The starting design is an antibody Fv that sits against a LuxR-type helix-turn-helix protein from Micromonosporaceae, touching it with both VH and VL.

Target: MYFSTSDFERSVLQLMAAGHTDAAIARRHNVGKRTLERQVASLMARVGAPSRLALGAIAAQHKWIDLDRLLKDGQQEGV

Starting design: VH: QVQLVQSGAEVKKPGSSVKVSCKASGGTFSSYFISWVRQAPGQGLEWMGRIILYFGITNYAQKFQGRVTITADKSTSTAYMELSSLRSEDTAVYYCARAGYDIKGNNYNGAMDVWGQGTAVTVSS VL: DIQMTQSPSSLSASVGDRVTITCRASQSVSKWLSWYQQKPGKAPKLLIYAGDELESGVPSRFSGSGSGTDFTLTITSLQPEDFATYYCQQSFTAPFTFGQGTKVEIK

A model of the two together, with the target as the first chain:
């Protein structure tokens, strides 16, 4: 599991799934937006995801995203 | 136990094409990432491209873009690499390798863990 | 493209020696670096993946370290079967380029 994705990548995935922009995610990790874009592109290439939607589906299937946390956050925001 | 078995050696003339096959046994072929790597005599390894089976997506090294075509036939568990407009500098051993697979998120690190035996291709007049 | 530069290009060593091979990437590849061993006439064999993870069935005398741009393969006690050529490969971004190789020869 952790030899397929890094802690950084799983953190980015969680924030993407929660609807944060790339700029906000980059700021939160103290990296430039270009660095974040390189990391997301690398992850998509390694996972074989042709789109961010496919990446999200794969991430959920493999539990790289904490779905309980995501669903709880969504209910708290009144989705 | 996963194995990759490649087609036999070929001798080709300049300007022709070669199509090398790579048959998988064991495991779940439709989940594989298959890469192609070549090695000219006395030289190092050169990544050519790959196919991601479950999306049918290919990526090629720029050097081979327009000359290489990587395909697969899931019904026969076979991947193919075709290189066209052959030149003498294309003389090499061509390898296929599994560069990942997706059964329960197990191997997305890009490592080539299973290799075919190699196919020697000689391009000469 | 990310260039991978190995050093040394070749080395001579005796059985029992500690051998260190380095691999430098022209840009960060995070931890997505693999090491392979190749003997003449044979396909490469995976040794190390994800920078430092030992492949199943590979002797524990092999180890990998590093992240970002600088990576090292170490053989702690060289055995007769370890005389081979070693390659690194990054899998961070396509094309997934190899180093030029390091030949380990008997002294």
């Amino acid at each position: 599991m952790y030899f397929s994705t890094s802690d950084f990548e799983r953190s980015v995935l969680q924030l993407m799934a929660a609807g944060h922009t790339d700029a906000a995610i980059a700021r939160r990790h103290n990296v430039g937006k270009r660095t974040l874009e390189r990391q997301v592109a690398s992850l998509m290439a390694r996972v074989g995801a042709p789109s961010r939607l496919a990446l999200g589906a794969i991430a959920a299937q493999h539990k790289w995203i904490d779905l309980d946390r995501l669903l709880k956050d969504g209910q708290q925001e009144g989705v | 136990q996963v194995q990759l078995v490649q087609s036999g050696a070929e001798v080709k003339k300049p300007g022709s094409s070669v199509k090398v096959s790579c048959k998988a046994s064991g495991g779940t072929f439709s989940s594989y990432f298959i890469s192609w790597v070549r090695q000219a005599p006395g030289q190092g390894l050169e990544w050519m491209g790959r196919i991601i089976l479950y999306f049918g997506i290919t990526n090629y090294a720029q050097k081979f873009q327009g000359r290489v075509t990587i395909t697969a036939d899931k019904s026969t568990s076979t991947a193919y690499m075709e290189l066209s407009s052959l030149r003498s500098e294309d003389t090499a051993v061509y390898y296929c390798a599994r560069a990942g697979y997706d059964i329960k998120g197990n191997n997305y690190n890009g490592a080539m863990d299973v290799w075919g035996q190699g196919t020697a291709v000689t391009v000469s007049s | 493209d990310i260039q991978m530069t190995q050093s040394p290009s070749s080395l001579s060593a005796s059985v029992g020696d500690r051998v260190t091979i380095t691999c430098r990437a022209s840009q960060s590849v995070s931890k997505w670096l693999s090491w392979y061993q190749q003997k003449p006439g044979k396909a490469p064999k995976l040794l190390i993946y994800a920078g430092d993870e030992l492949e199943s069935g590979v002797p524990s005398r092999f180890s990998g370290s590093g992240s970002g741009t600088d990576f090292t393969l170490t053989i702690t006690s060289l055995q007769p079967e370890d005389f081979a050529t070693y390659y690194c490969q990054q899998s961070f971004t396509a094309p997934f380029t190899f180093g030029q190789g390091t030949k380990v020869e008997i002294k």

Numbering is sequential along each chain and follows no antibody scheme. Binder residues are marked VH or VL, and all others belong to the target.

VL Phe92 lies along the target helix bearing Arg38, Gln39 and Ser42, while CDR-H2 covers the loop around Gly48 and Pro50. VH Tyr108 nestles among Ser4, Arg46, Val47, His62 and Trp64, and VL Trp32 rests against the stretch around Phe3. All structures and binding changes here are computed predictions, with nothing measured at the bench.

## Variant 1: VH 54, VL 92

Q: Does changing VH tyrosine 54 to glycine and VL phenylalanine 92 to glutamate enhance predicted affinity over the starting design?

A: No, predicted affinity is greatly diminished. VL Phe92 packs against Arg38, Gln39 and Ser42, whereas VH Tyr54 has no stable contact. Losing the VL ring is a plausible cause, but the variant cannot be placed reliably on the target, so its contacts are unknown.

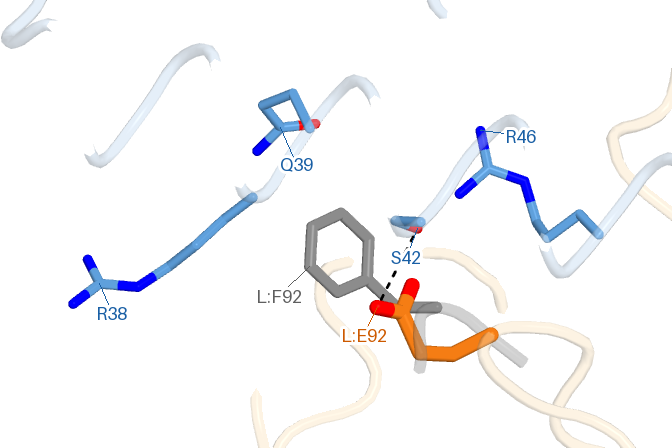
VL phenylalanine 92 to glutamate, with the old side chain gray, the new one orange, and target Arg38, Gln39, Ser42 and Arg46 blue. The close-ups each come from a single predicted structure, whose polar contacts are dashed; a bond that most other predictions lack is treated as absent in the text.

## Variant 2: VH 106, VL 30 and 53

Q: What follows from changing VH asparagine 106 to glycine, VL serine 30 to aspartate and VL glutamate 53 to asparagine?

A: Enhanced predicted binding, making this the running best. The contacts do not explain why. VH Gly106 keeps the backbone hydrogen bond to Ser4, but VL Asp30 sits near the like-charged Glu9, VL Asn53 gives up most of the packing on Phe3, and VH Asp102 loses its bond to His62.

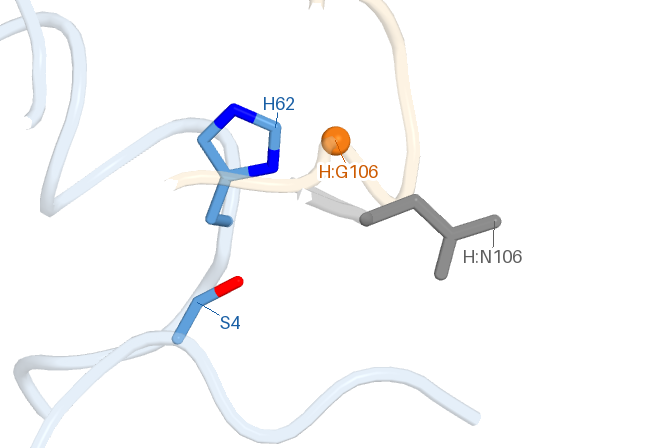
VH asparagine 106 to glycine, with target Ser4 and His62.

## Variant 3: VH 57, VL 93

Q: Would changing VH isoleucine 57 to threonine and VL threonine 93 to leucine hurt binding?

A: No, it is predicted to help, and both substitutions carry forward. VL Leu93 packs against Ala41 and Ser42, where threonine has no lasting contact, and VL Phe96 now meets Ala45. Extra nonpolar coverage of the helix may outweigh the lighter touch of VH Thr57 on Pro50.

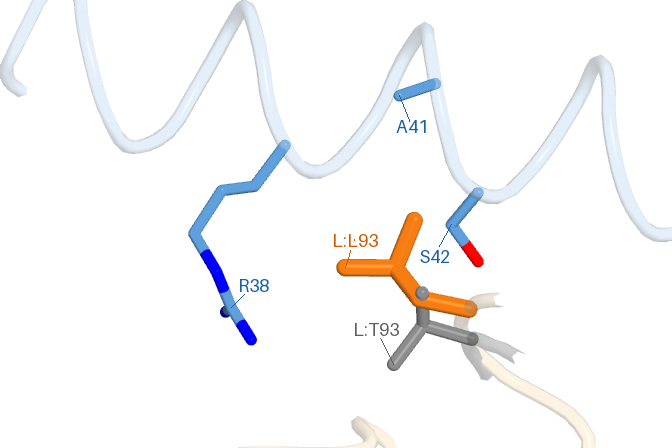
VL threonine 93 to leucine, with target Arg38, Ala41 and Ser42.

## Variant 4: VL 91 and 94

Q: Plainly, does changing VL serine 91 to valine and VL alanine 94 to leucine help or harm?

A: It helps predicted binding, and both are kept. VL Leu94 reaches Ala45, which the shorter alanine does not, while VL position 91 still only grazes Arg46. VL Asp30 also ends its close approach to Glu9. Covering the methyl group of Ala45 with leucine probably contributes.

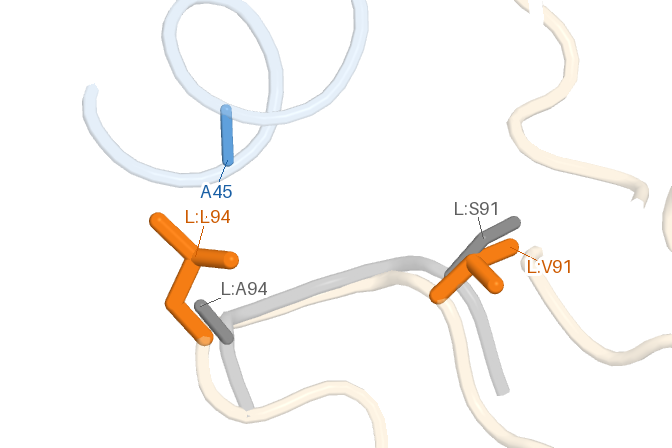
VL serine 91 to valine and alanine 94 to leucine, with target Ala45.

## Variant 5: VH 33 and 103

Q: Imagine changing only VH phenylalanine 33 to leucine and VH isoleucine 103 to proline. How would affinity compare?

A: Predicted affinity is roughly unchanged, so the running best stands. The ring's packing on Val47 and Gly48 fades to glancing contact, and VH Pro103 loses isoleucine's backbone hydrogen bond to His62. Neither interaction appears essential.

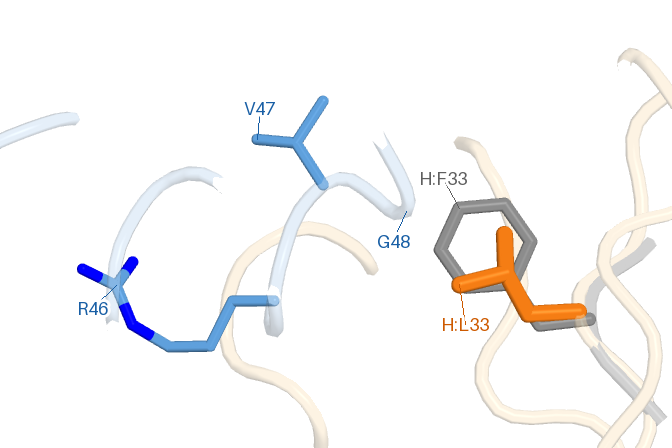
VH phenylalanine 33 to leucine, with target Arg46, Val47 and Gly48.

## Variant 6: VH 109, VL 92

Q: Is binding diminished by changing VH asparagine 109 to phenylalanine and VL phenylalanine 92 to tyrosine?

A: Yes, predicted binding falls, and neither is kept. VH Phe109 packs against Phe3 and Arg46, where asparagine only brushes Phe3, but VH Tyr108 loses its hold on His62 and its backbone bond to Arg46. The new ring may disturb its neighbour. VL Tyr92 meanwhile keeps Ser42 but lets go of Arg38 and Gln39.

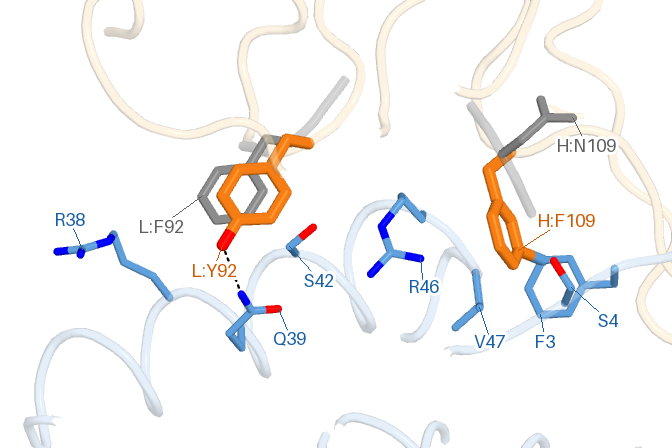
VL phenylalanine 92 to tyrosine and VH asparagine 109 to phenylalanine, with target Phe3, Arg38, Gln39, Ser42 and Arg46.

## Variant 7: VH 33 and 103

Q: Does changing VH phenylalanine 33 to isoleucine and VH isoleucine 103 to phenylalanine enhance affinity over the running best?

A: Yes, modelled affinity is enhanced, and both carry forward. Each position actually loses contact: VH Ile33 only skims Arg46 and Val47, and VH Phe103 drops the backbone bond to His62. Elsewhere, VH Tyr54 gains a hydrogen bond to the Val47 backbone, VH Asp102 gains one to Gln61, and VH Phe55 reaches Ala49. The substitutions may let the surrounding loops settle better.

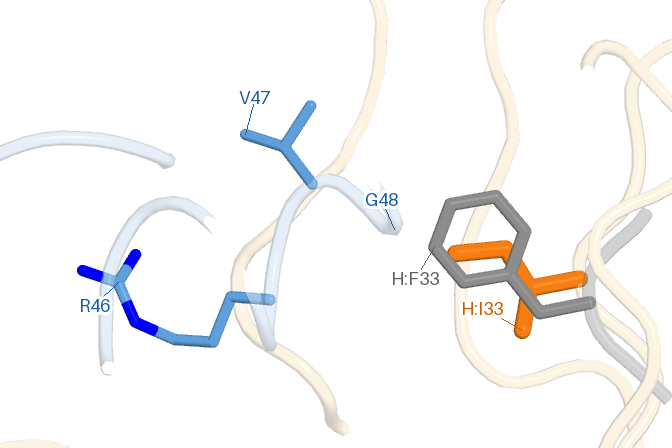
VH phenylalanine 33 to isoleucine, with target Arg46, Val47 and Gly48.

## Variant 8: VL 31, 55 and 92

Q: What is the consequence of changing VL lysine 31 to arginine, VL glutamate 55 to methionine and VL phenylalanine 92 to glutamine?

A: Sharply reduced predicted binding, so none is kept. VL Gln92 hydrogen-bonds to Ser42 but lacks the ring's broad packing on the helix. VL Arg31 loses lysine's packing on Phe3, and VL Met55 loses a faint contact with Tyr2. One added polar bond seems poor compensation.

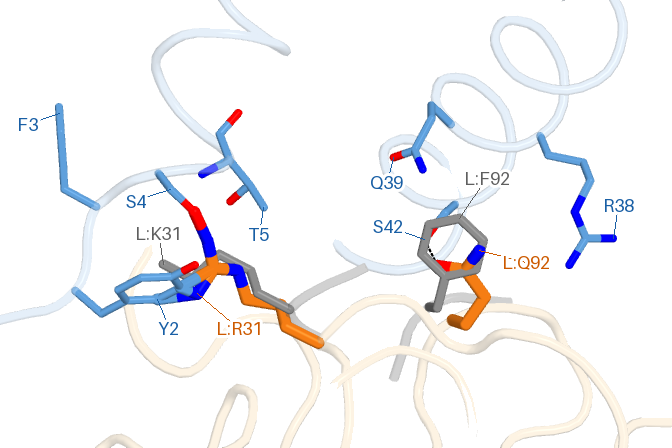
VL phenylalanine 92 to glutamine and lysine 31 to arginine, with target Tyr2, Phe3, Arg38, Gln39 and Ser42.

## Variant 9: VH 33 and 108, VL 93

Q: Would changing VH isoleucine 33 to leucine, VH tyrosine 108 to histidine and VL leucine 93 to isoleucine hurt?

A: Yes, predicted binding suffers badly, and the running best stays. VH Tyr108 contacts Ser4, Val47, Ile58, His62 and Trp64, while the smaller, more polar histidine holds none of them. VL Ile93 leaves Ala41 and Ser42, and VH position 33 remains peripheral. Vacating the tyrosine's largely nonpolar pocket is probably costly.

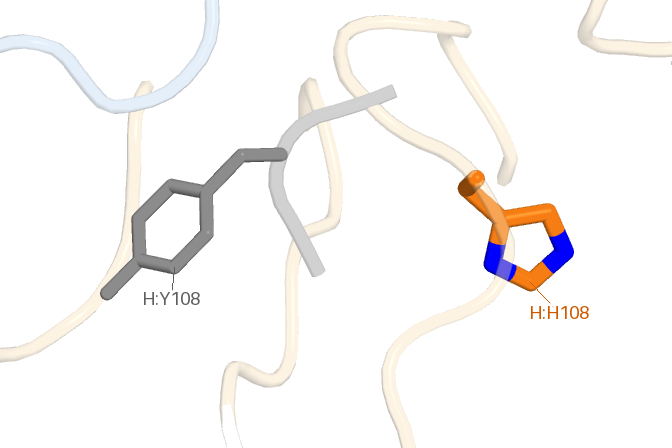
VH tyrosine 108 to histidine, with the old binder overlaid on the new pose and no target residue close enough to draw.

## Variant 10: VH 108, VL 93

Q: Does changing VH tyrosine 108 to tryptophan and VL leucine 93 to valine help or harm?

A: It harms computed binding, and both are dropped. Tryptophan stays in the pocket and hydrogen-bonds to His62, but no longer packs against Ile58 or His62. VL Val93 merely brushes Arg38. Like isoleucine, valine branches near the backbone, which may keep it from following leucine onto Ala41 and Ser42.

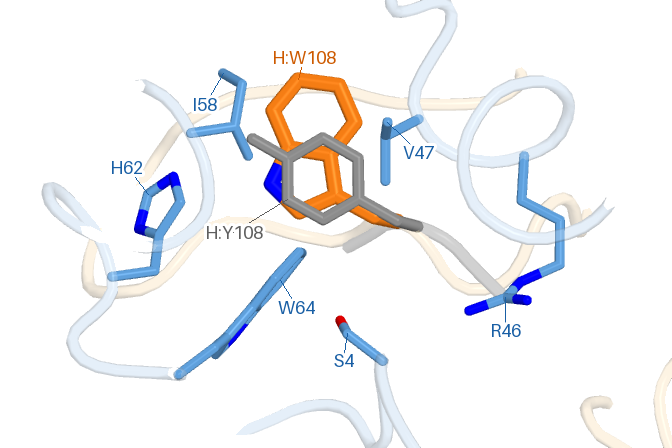
VH tyrosine 108 to tryptophan, with target Ser4, Arg46, Val47, Ile58, His62 and Trp64.

## Variant 11: VH 108, VL 96

Q: Suppose the only changes are VH tyrosine 108 to histidine and VL phenylalanine 96 to leucine. How does affinity compare?

A: Predicted affinity is lower, so neither is adopted. Histidine again leaves the pocket, this time resting on Tyr2, and VL Leu96 loses the ring's contact with Ala45. The binder shifts, and new CDR-H3 contacts with Phe3, Val47 and Ile58 apparently cannot make up the difference.

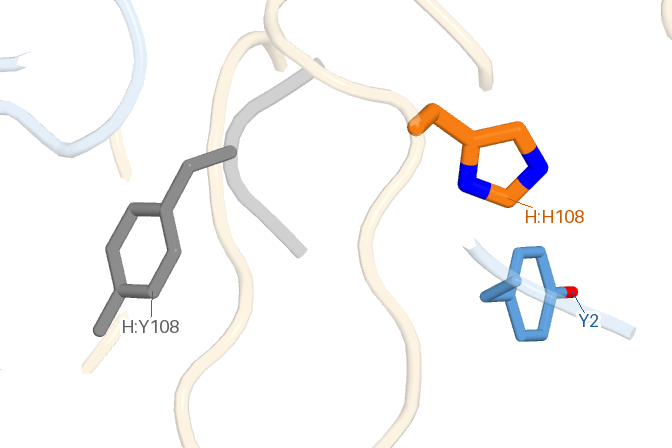
VH tyrosine 108 to histidine, with target Tyr2 and the old binder overlaid on the new pose.

## Variant 12: VH 33 and 50

Q: Is binding diminished by changing VH isoleucine 33 to valine and VH arginine 50 to threonine?

A: Yes, predicted binding drops steeply, and the running best holds. The long VH Arg50 hydrogen-bonds to the Ala45 backbone, which threonine is presumably too short to reach. VH Val33 touches the target only lightly, as isoleucine does, and the bonds from VH Tyr54 to Val47 and VH Asp102 to Gln61 disappear.

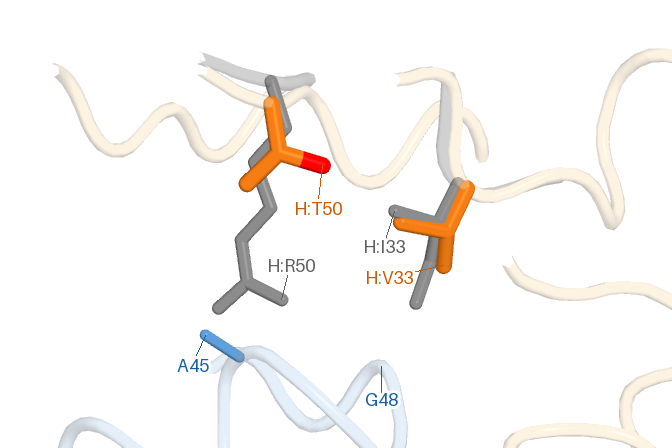
VH arginine 50 to threonine and isoleucine 33 to valine, with target Ala45 and Gly48 and the old binder overlaid on the new pose.

## Variant 13: VH 52, VL 27

Q: Does changing VH isoleucine 52 to leucine and VL glutamine 27 to glutamate enhance affinity?

A: No, computed affinity is diminished, and neither is kept. VL Glu27 turns a hydrogen bond with Arg38 into a salt bridge, and VH Leu52 still covers Gly48, so the cost may lie elsewhere. VL Asp30 again approaches Glu9, VH Thr57 slips off Pro50, and CDR-H3 loses bonds to Gln61 and His62.

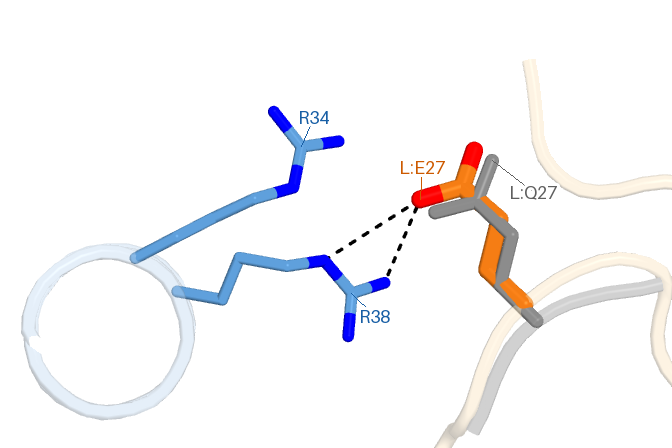
VL glutamine 27 to glutamate, with target Arg34 and Arg38.

## Variant 14: VH 107, VL 49 and 50

Q: What comes of changing VH asparagine 107 to glutamine, VL tyrosine 49 to aspartate and VL alanine 50 to tyrosine?

A: Reduced predicted binding, leaving the running best in place. VH Asn107 and the framework residue VL Tyr49 both pack against Tyr2, which their replacements hardly reach. VL Tyr50 contacts Phe3, as alanine already does. Uncovering Tyr2 may matter, along with VH Asp102 losing its bonds to Gln61 and His62.

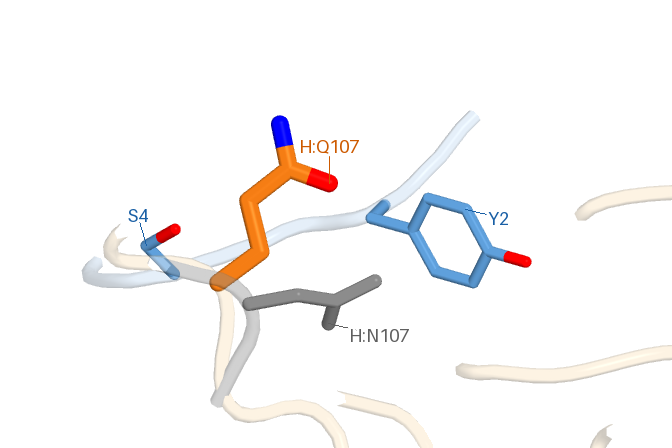
VH asparagine 107 to glutamine, with target Tyr2 and Ser4.

## Variant 15: VH 54 and 108, VL 49

Q: Would changing VH tyrosine 54 to glutamine, VH tyrosine 108 to arginine and VL tyrosine 49 to isoleucine hurt?

A: Yes, modelled binding suffers, and all three are discarded. The binder shifts, and no replacement keeps a stable contact. Gone are the bond to the Val47 backbone, the pocket packing and the VL contact with Tyr2. Arginine's charge probably suits the pocket's nonpolar lining poorly.

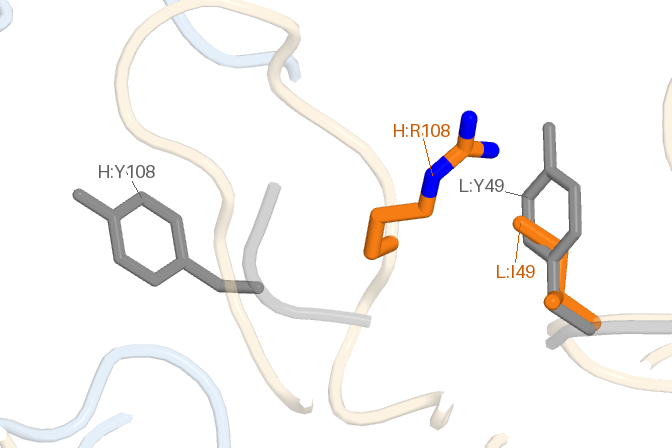
VH tyrosine 108 to arginine and VL tyrosine 49 to isoleucine, with the old binder overlaid on the new pose and no target residue close enough to draw.

## Variant 16: VH 102, VL 92 and 96

Q: Does changing VH aspartate 102 to serine, VL phenylalanine 92 to aspartate and VL phenylalanine 96 to leucine help or harm?

A: It harms predicted binding severely, so none carries forward. VL Asp92 trades ring packing for a salt bridge to Arg38 and a side-chain bond to Ser42. VL positions 94 and 96 both lose Ala45, and VH Ser102 lacks aspartate's bonds to Gln61 and His62. Matching a charge apparently cannot repay these losses.

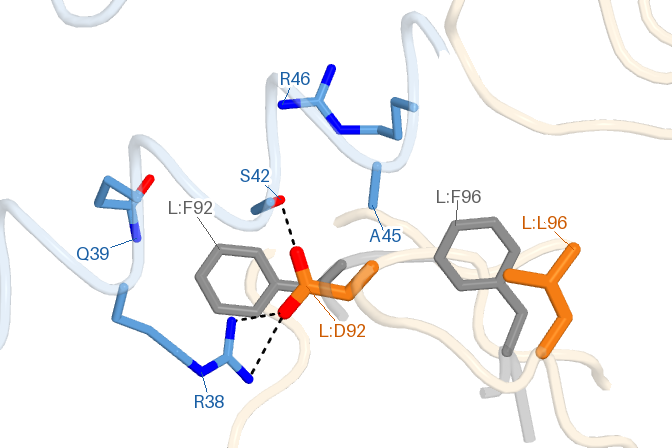
VL phenylalanine 92 to aspartate and phenylalanine 96 to leucine, with target Arg38, Gln39, Ser42, Ala45 and Arg46.

## Variant 17: VL 28 and 92

Q: Picture changing just VL serine 28 to lysine and VL phenylalanine 92 to tyrosine. How would affinity compare?

A: Expected affinity is comparable, and the running best remains. VL position 28 bonds to Arg38 through its backbone, which lysine preserves. VL Tyr92 packs against Arg38 and Ser42 and hydrogen-bonds to Gln39. This tolerance hints that VH Phe109 is the problem in variant 6, although the backgrounds differ.

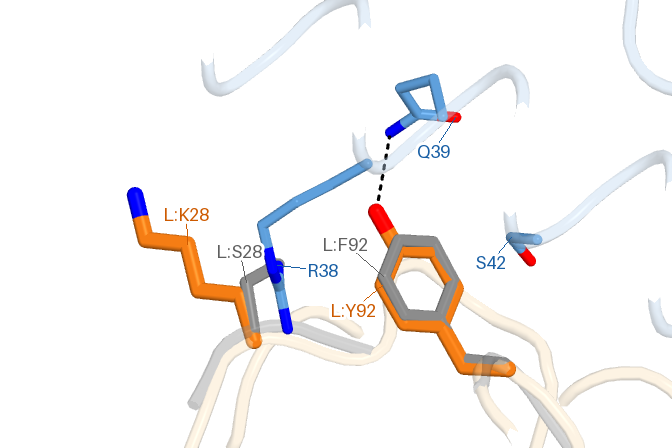
VL phenylalanine 92 to tyrosine and serine 28 to lysine, with target Arg38, Gln39 and Ser42.

## Variant 18: VH 106, VL 94

Q: Is binding diminished by changing VH glycine 106 to tyrosine and VL leucine 94 to valine?

A: Yes, predicted binding weakens, and neither is kept. The shorter VL Val94 scarcely reaches Ala45. VH Tyr106 only skims Met1 through Ser4, much as glycine skims Ser4 and His62. Its bulk may unsettle CDR-H3, since VH Asp102 loses its bonds to Gln61 and His62.

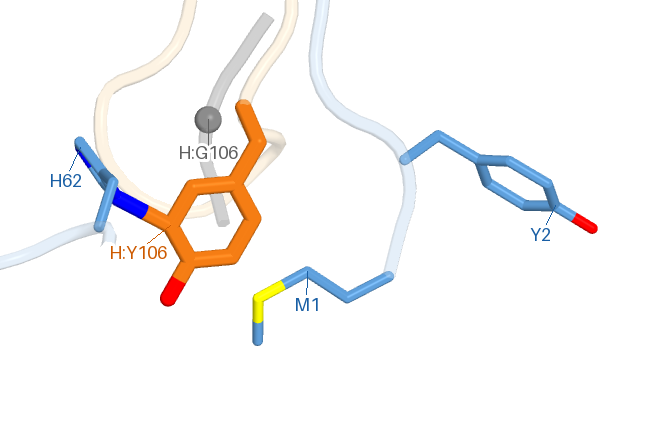
VH glycine 106 to tyrosine, with target Met1, Tyr2 and His62.

## What this target wants

The overall best is variant 7, with a confidently modelled interface and far better predicted binding than the start. It accumulates VH Ile33, Thr57, Phe103 and Gly106, together with VL Asp30, Asn53, Val91, Leu93 and Leu94.

Final design: VH: QVQLVQSGAEVKKPGSSVKVSCKASGGTFSSYIISWVRQAPGQGLEWMGRIILYFGTTNYAQKFQGRVTITADKSTSTAYMELSSLRSEDTAVYYCARAGYDFKGGNYNGAMDVWGQGTAVTVSS VL: DIQMTQSPSSLSASVGDRVTITCRASQSVDKWLSWYQQKPGKAPKLLIYAGDNLESGVPSRFSGSGSGTDFTLTITSLQPEDFATYYCQQVFLLPFTFGQGTKVEIK

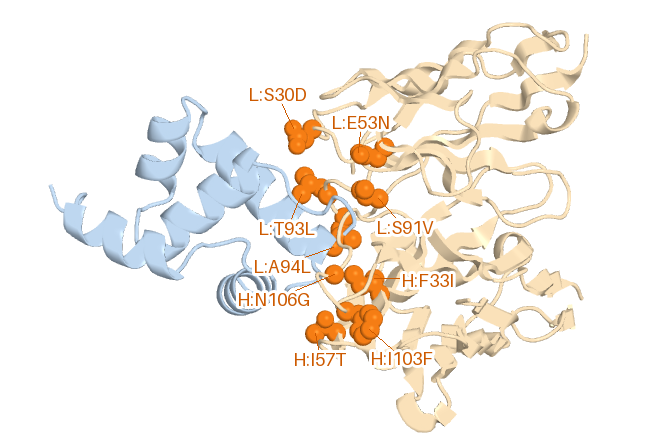
The final complex, with the target pale blue, the binder pale orange and side chains that differ from the start as orange spheres.

Every variant combines substitutions, so preferences at single positions are inferences. Along the target helix from Arg38 to Ala45, the predictions favor nonpolar coverage: an aromatic ring at VL 92, leucines at VL 93 and 94, and phenylalanine at VL 96. They favor tyrosine at VH 108 for the pocket formed by Val47, Ile58, His62 and Trp64.

Around this core, the favored design has VH Arg50 and VH Tyr54 bonding to the target backbone, and VH Asp102 holding Gln61 and His62. VH Phe55 covers the Gly48 loop, while VL Tyr49 and VL Trp32 cover Tyr2 and Phe3.

The predictions disfavor polar or acidic replacements for the ring at VL 92, beta-branched side chains at VL 93 and 94, and histidine, arginine or tryptophan at VH 108. They also argue against large rings at VH 106 or 109, shortening VH Arg50, and gaining a salt bridge to Arg38 at the expense of existing packing and hydrogen bonds.